# Reshaping a nanobody against a sponge glutathione S-transferase

The starting design was a 117-residue nanobody aimed at a glutathione S-transferase 1-like protein from Dysidea avara. All structures and outcomes here are model predictions, untested by experiment.

Target sequence: MASYRLYYYDVRGRAENIRLLFAQAGVKYEDIRFGKEEWTAKYKSEASFGRCPFLVVDGTTKISGSANIIRYLGEKFGMAGKDEIGNALLGGTSDYLDDLIAHLTTLFFASDEEKVKLAAEFKEKTVPQMFPVLQKHVKDGHFIGSNGKLSWLDIHAFNLINDISKRFCVNLADYPELKKLVDEVGSLPNIKKWIETRPKTDA

Starting nanobody: QVQLVESGGGLVQAGGSLRLSCAASGISFRGSIMAWYRQDPGKQRALVARIIKPNTTYYDDSVKGRFTISRDNAKNTVHLQMNSLKPEDTAVYYCNAADEDEMSQYWGQGTQVTVSS

Predicted structure:
Amino acid sequence: MASYRLYYYDVRGRAENIRLLFAQAGVKYEDIRFGKEEWTAKYKSEASFGRCPFLVVDGTTKISGSANIIRYLGEKFGMAGKDEIGNALLGGTSDYLDDLIAHLTTLFFASDEEKVKLAAEFKEKTVPQMFPVLQKHVKDGHFIGSNGKLSWLDIHAFNLINDISKRFCVNLADYPELKKLVDEVGSLPNIKKWIETRPKTDA
Amino acid sequence: QVQLVESGGGLVQAGGSLRLSCAASGISFRGSIMAWYRQDPGKQRALVARIIKPNTTYYDDSVKGRFTISRDNAKNTVHLQMNSLKPEDTAVYYCNAADEDEMSQYWGQGTQVTVSS
């Protein structure tokens, strides 16, 4: 049995998708949460590229990058593409989600005054631009590439879209294929249990 | 140590152009969100333009269509091409970098842009 330690700040952030995947898989891991002082003093030098999140497998192998880690675990736990092309399709859609994540990151760093304007633009322009494009890659509640089965990308996107819907009051009824994916992932017993019991953080 | 150094400011007549540059060091530039802010006397800094990657940009409505932000990851520089300048564009312009891995942001010292009527 492999051992896993996940290292990230004490927030949902770029590690929560990975935590949700572990929960769905029912795989035990250590959820190591640090502050900025601990990152600077200790954990940055332990990360392969000075980047977080990072995953330590069997105490020796270090894997970096939020999307890279969740994809690796998805493939290992049987929540990936049908085949090589399916994995490439999931990966390409994940790259598109990185653009959406970047918009959220700009809001995280924005001043209080700037946040009001940027949040309105995100809800009124960015979401209506990107969600329809993303939705075209969903079929029957799953991203294209996994042959109709739950994948790491479904969980990754669930985390992102569910958060967006709540934070910006986006009505997912306007995006029925995305809503179906979000509702189905959110109803999974292990996902639901994690969300109910996880540490409460602002981000 | 993170440093952001702006250049390219100066005095220009209305309708003219300037190109601001910001040289970044001590950060993971390719992974950083880069931005230009402006500050008017007695006011807080306001976002002018932001770039996450070459085709992922944001512009304040007052400069949209006139200003273009770009980045050169090979040279660790971000630029602001400022066309059709107006006296209202007169301000100190600051380079900004946001680093997600450090959960920190950094500022340059600023460069003055003055547009005469």

Residues are numbered sequentially along each chain, without an antibody numbering scheme.

The nanobody's CDR3 loop sat among positive charges, with Glu100 against target Arg14, Asp101 forming a salt bridge to that same arginine, and Glu102 pairing with target Lys44. Its Met103 rested on target Tyr9 and Phe108. CDR1 and CDR2 lay along the target helix carrying Ala102, Thr105 and Thr106, while framework residues reached target Glu114 and Lys117.

Each design was built on the best one so far, called the baseline, and compared with it.

## T56H+E100Y+E102F

This design was predicted to bind much more weakly. CDR2's Thr56 had only grazed the target, but the two CDR3 glutamates had engaged target Arg14, Thr105, Trp39 and Lys44. The variant could not be placed reliably, perhaps because aromatic rings were poor substitutes for acids beside those positive charges.

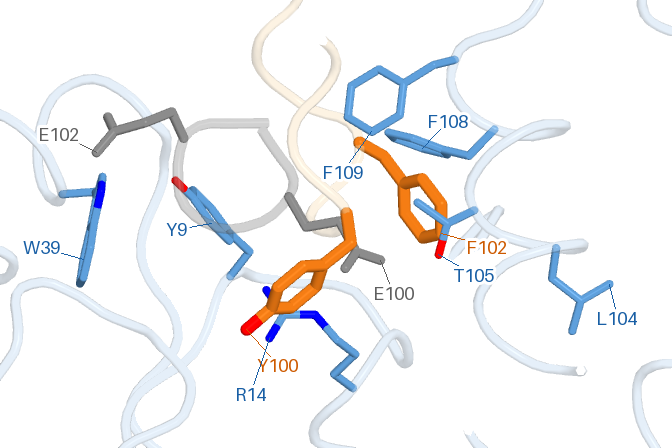
E100Y and E102F overlaid on the earlier pose near target Arg14, Trp39 and Thr105, with old side chains gray, new ones orange and target residues blue. These views use one predicted model apiece and draw its polar contacts as dashes; the text goes by what most predictions agree on, which may be fewer bonds.

## I52S+A98N+E100D

These replacements were computed to be roughly neutral, and the baseline stayed. In CDR2, Ser52 gave up most of isoleucine's packing on target Ala102 and Thr106. In CDR3, Asn98 still lay against target Phe109, and Asp100 gained a salt bridge to target Arg14. Gains and losses may have cancelled.

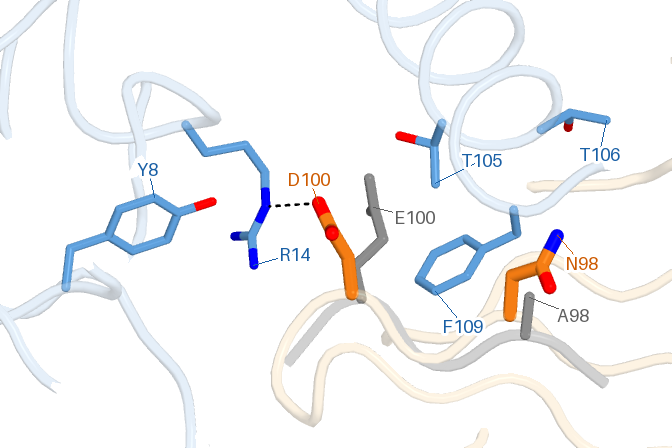
E100D and A98N beside target Arg14, Thr105 and Phe109.

## G31Y+I52F

The pair was predicted to bind more tightly. CDR1's Gly31 had made no lasting contact, whereas tyrosine packed on target Arg51, whose flat charged group suits an aromatic ring. Phe52 kept the contact with target Ala102 and exchanged Thr106 for Thr105. Either ring could have supplied the gain, and both entered the baseline.

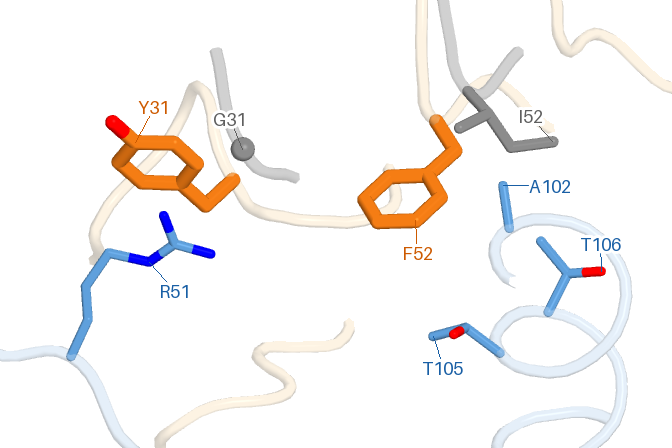
G31Y and I52F with target Arg51, Ala102, Thr105 and Thr106.

## D101L+Q105F

These two CDR3 replacements were expected to hurt badly. Asp101 had bridged target Arg14 and Arg51 and hydrogen-bonded to the backbone of target Cys52, while Gln105 had bonded to the backbone of target Phe109. Neither hydrophobic side chain could offer such interactions, a plausible reason why no dependable pose emerged.

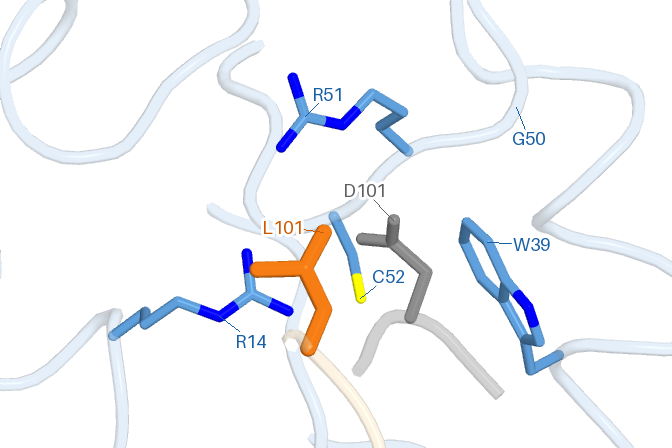
D101L superimposed on the earlier pose, among target Arg14, Trp39, Arg51 and Cys52.

## Y31Q+M103V

This combination was computed to be strongly unfavorable. It removed the ring lying on target Arg51 and put a short, branched valine where methionine had reached target Tyr9 and Phe108. The binding position became uncertain. Since the starting design had managed without a ring at 31, valine is the likelier culprit, though it was not tried alone.

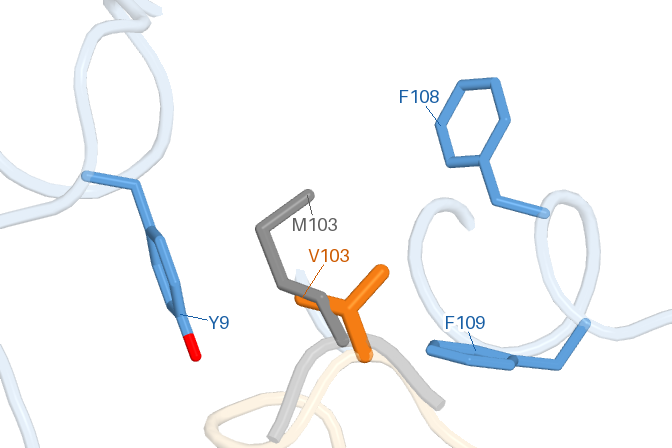
M103V near target Tyr9, Phe108 and Phe109.

## Y58V+D101S

Predicted binding hardly changed, so the baseline stood. In CDR2, Val58 lost tyrosine's packing on target Leu118 and Glu121. Ser101 lost both arginine salt bridges but kept the hydrogen bonds to target Tyr9, Trp39 and Cys52. A new salt bridge from the nanobody's Lys53 to target Asp99 may have compensated.

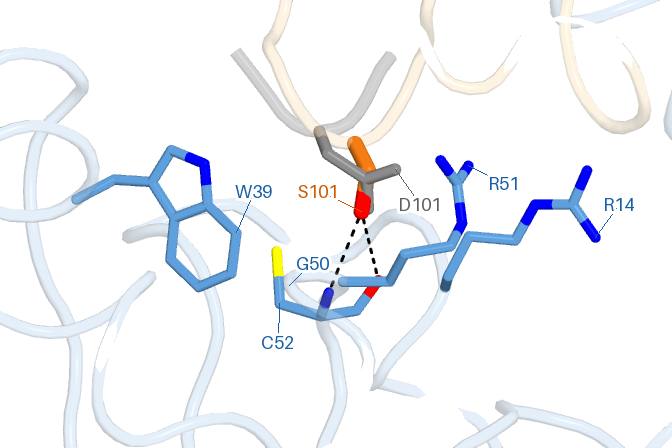
D101S amid target Arg14, Trp39, Arg51 and Cys52.

## Y58R+D101G

This design was predicted to bind about as well as the baseline and was not kept. Arg58 still touched target Leu118 and added a salt bridge to target Glu121. Gly101 retained only a backbone hydrogen bond to target Tyr9. The new charge pair may have offset the losses, but the charge at 101 appeared dispensable in this setting.

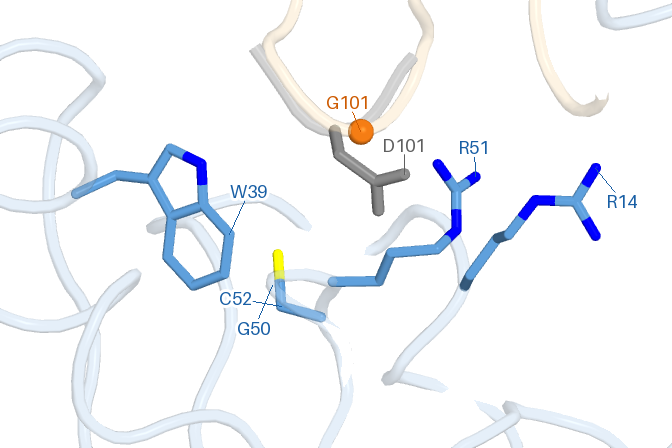
D101G with target Arg14, Trp39, Arg51 and Cys52 around it.

## Y58V+E102W

Together these were predicted to bind far more weakly, with no trustworthy placement. Val58 had already appeared in a neutral design, which casts suspicion on Trp102. A large, uncharged ring could not reproduce glutamate's salt bridge to target Lys44, and may not have fitted beside target Trp39.

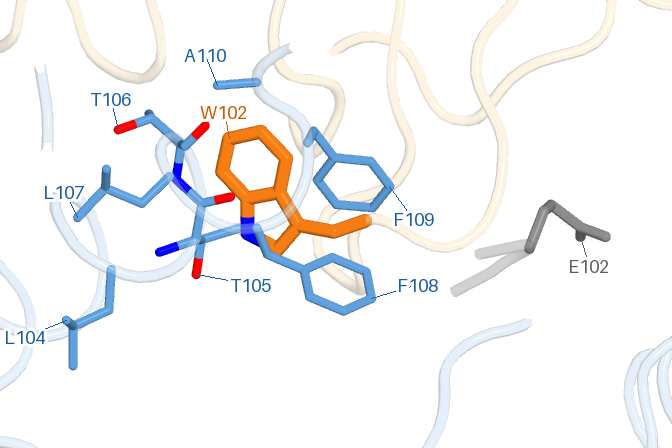
E102W mapped onto the earlier pose, with target Thr105, Phe108 and Phe109.

## D101Y+E102Y

The two tyrosines were computed to be highly unfavorable. They removed the acids that had paired with target Arg14, Arg51 and Lys44, and the model found no convincing arrangement for the complex. Adding bulk while removing charge probably suited this basic patch poorly.

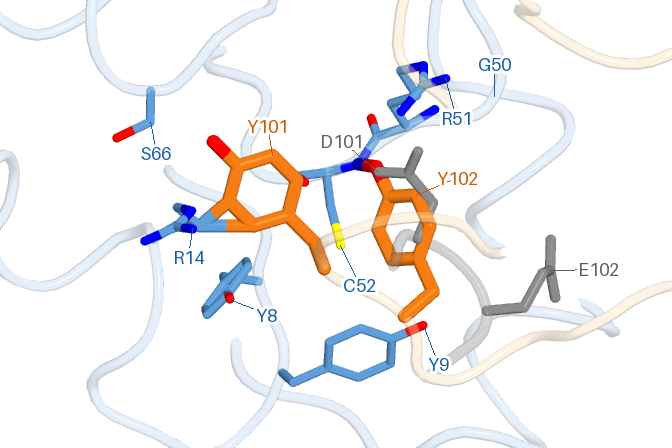
D101Y and E102Y near target Tyr9, Arg14, Arg51 and Cys52.

## E102D+S104E

These CDR3 replacements were expected to help, and both joined the baseline. The shorter Asp102 preserved the hydrogen bond to target Trp39 and the salt bridge to target Lys44. Ser104 had hydrogen-bonded to target Lys36, and glutamate turned that into a salt bridge with added packing. The extra charge pair is an attractive explanation, although neither replacement was isolated.

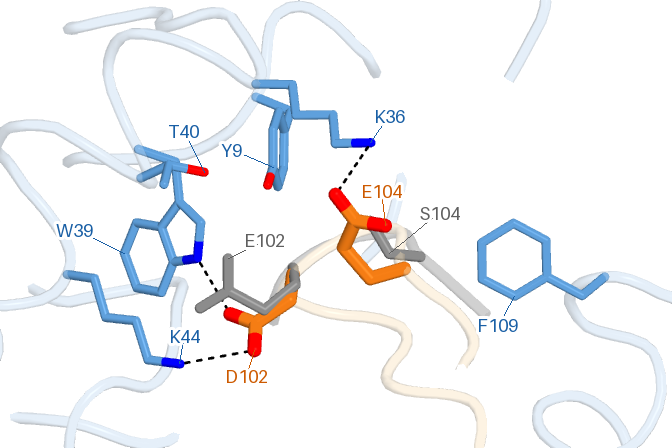
E102D and S104E alongside target Lys36, Trp39 and Lys44.

## Y58V+D101S on the updated baseline

This time the pair was predicted to bind more weakly. Val58 lost tyrosine's contacts, now with target Lys117 and Leu118, and Ser101 again gave up the salt bridges to target Arg14 and Arg51. The nanobody's Lys53 gained no salt bridge here, which might explain why a once neutral change now carried a cost.

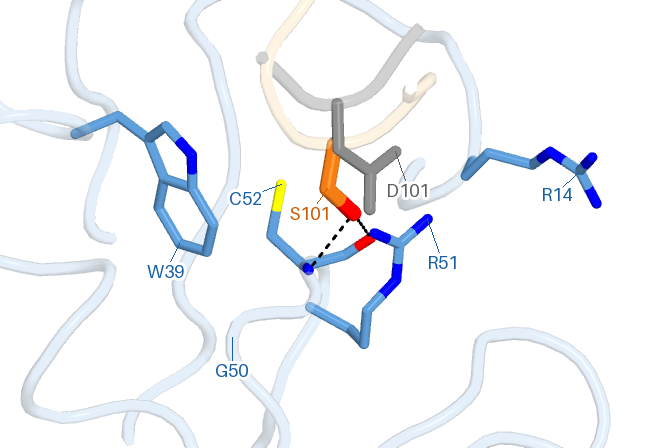
D101S in the updated design, near target Arg14, Trp39, Arg51 and Cys52.

## P54S+Y58V

These CDR2 replacements were expected to hurt. Ser54 gained a hydrogen bond to target Asp99, where proline had made no regular contact. Val58, however, left target Lys117 and Leu118 and merely brushed target His103. Losing the ring's packing may have outweighed the new bond.

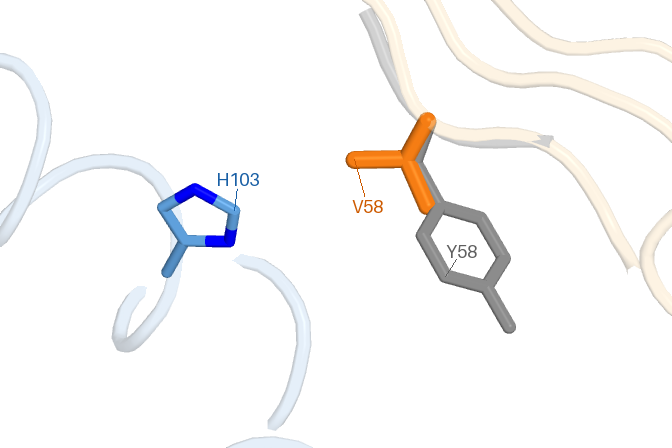
Y58V near target His103, with the old binder overlaid on the new pose.

## S28K+Y58P+E100R

The trio was predicted to bind much more weakly. CDR1's Lys28 only skimmed the target near Lys44 and Arg51, and Pro58 lost most of tyrosine's packing. Glu100 had formed a salt bridge with target Arg14, whereas Arg100 put a positive charge right beside it. Repulsion probably contributed, despite new packing on target Thr105 and Phe109.

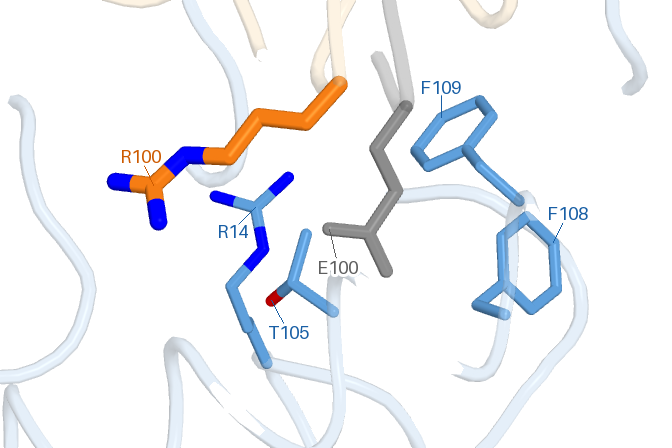
E100R next to target Arg14, Thr105, Phe108 and Phe109.

## Y31W+M103L

These replacements were computed to make little difference and were not carried forward. Trp31 lay on target Arg51 as tyrosine had. Leu103 kept methionine's contacts with target Tyr9 and Lys36 and also touched target Phe108. Both preserved the character of the old side chain, and leucine's longer reach may explain why this design held up when the one with valine did not.

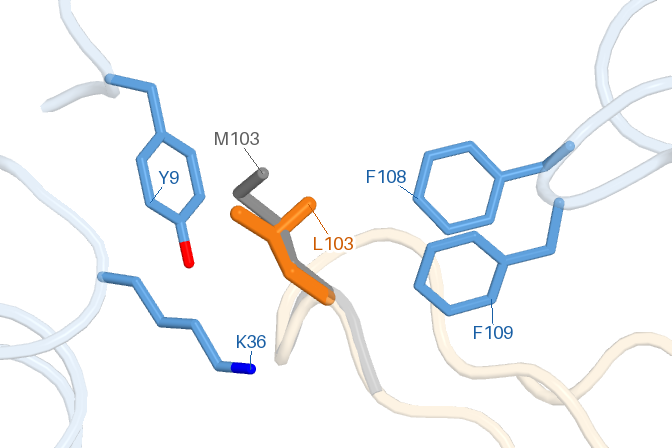
M103L among target Tyr9, Lys36, Phe108 and Phe109.

## E104D+Q105Y

This pair was computed to be unfavorable. Tyr105 stayed against target Phe109 and hydrogen-bonded to its backbone, but Asp104 scarcely reached target Lys36, and that salt bridge disappeared. Aspartate is one carbon shorter than glutamate, so length may have mattered as well as charge.

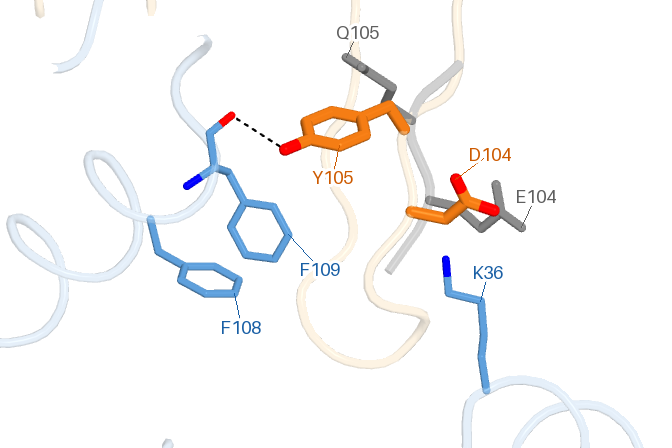
E104D and Q105Y with target Lys36, Phe108 and Phe109.

## T56N+D102L

The design was predicted to bind more weakly, and its pose shifted. Asn56 traded threonine's packing on target Ala102 and His103 for a hydrogen bond to target Asp99. Leu102 lost the salt bridge to target Lys44 and settled against target Trp39, Arg51 and Cys52. Framework contacts with target Glu114 were also lost, suggesting that the acid at 102 had helped hold the nanobody in position.

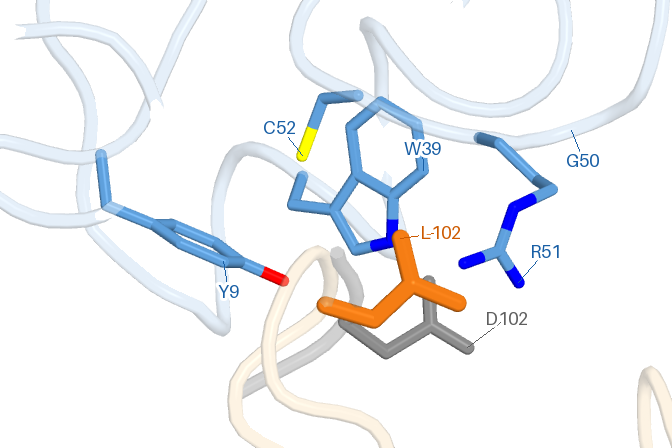
D102L near target Tyr9, Trp39, Arg51 and Cys52, with the old binder superimposed on the new pose.

## P54S+N55G+A98I

These three were predicted to tighten binding and became part of the baseline. Ser54 again hydrogen-bonded to target Asp99, while Gly55 gave up only a glancing contact with target His103. Ile98 extended alanine's packing on target Phe109 to include target Thr106. Better filling of that helix surface and a more flexible CDR2 turn are both possible reasons, but the credit cannot be divided.

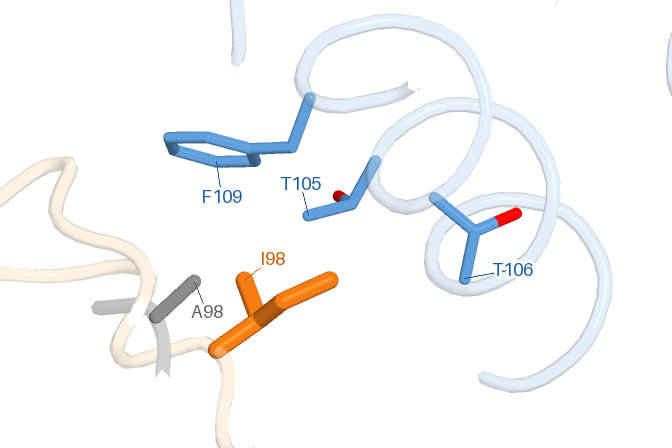
A98I beside target Thr105, Thr106 and Phe109.

## K53Y+S54R+D102G

This set was expected to hurt severely. Tyr53 removed a positive charge from beside target Arg51 but made no lasting contact, and Arg54 exchanged the hydrogen bond to target Asp99 for a salt bridge to target Asp98. Gly102 lost the bonds to target Trp39 and Lys44. That loss seems the likeliest cause, since every design without an acid at 102 had fallen behind.

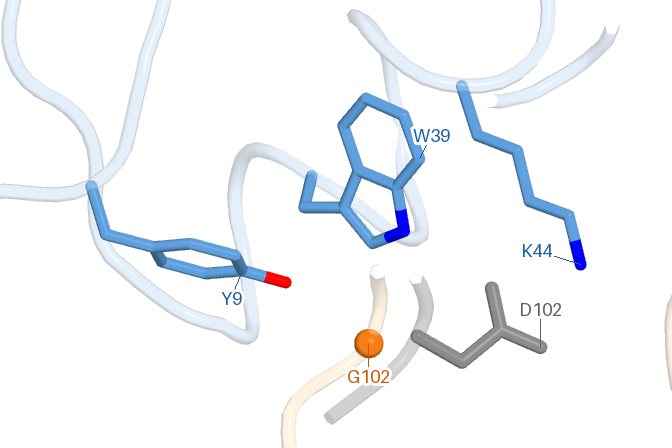
D102G with target Tyr9, Trp39 and Lys44.

## The best design

The best design carried G31Y+I52F+P54S+N55G+A98I+E102D+S104E. It was predicted to bind far more tightly than the starting nanobody, with a confidently modelled interface.

Final nanobody: QVQLVESGGGLVQAGGSLRLSCAASGISFRYSIMAWYRQDPGKQRALVARIFKSGTTYYDDSVKGRFTISRDNAKNTVHLQMNSLKPEDTAVYYCNAIDEDDMEQYWGQGTQVTVSS

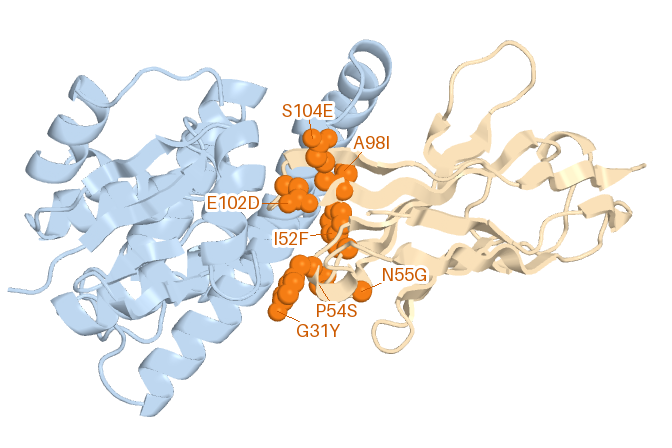
The final complex, with the target pale blue, the nanobody pale orange and side chains that differ from the start as orange spheres.

## What this target wants

The predictions favor an acidic CDR3 facing the target's arginines and lysines. The strongest pattern was at nanobody position 102, where aspartate or glutamate paired with target Lys44. Glutamate was preferred at 104 to reach target Lys36, and either acid suited 100 beside target Arg14. Asp101 bridged target Arg14 and Arg51, although small residues were sometimes tolerated there.

Around those charges, the predictions favor an aromatic ring at 31 against target Arg51, and methionine or leucine at 103 against target Tyr9. The best design covered the target helix with Ile33, Phe52 and Ile98, bonded to target Asp99 through Ser54 and Thr56, and kept framework contacts with target Glu114 and Lys117.

They argue against aromatics or leucine at 101 and 102, glycine at 102, arginine at 100 and valine at 103. Valine or proline at 58 also accompanied weaker predicted binding in later designs. Because replacements always came in groups, these preferences are inferences from patterns across designs.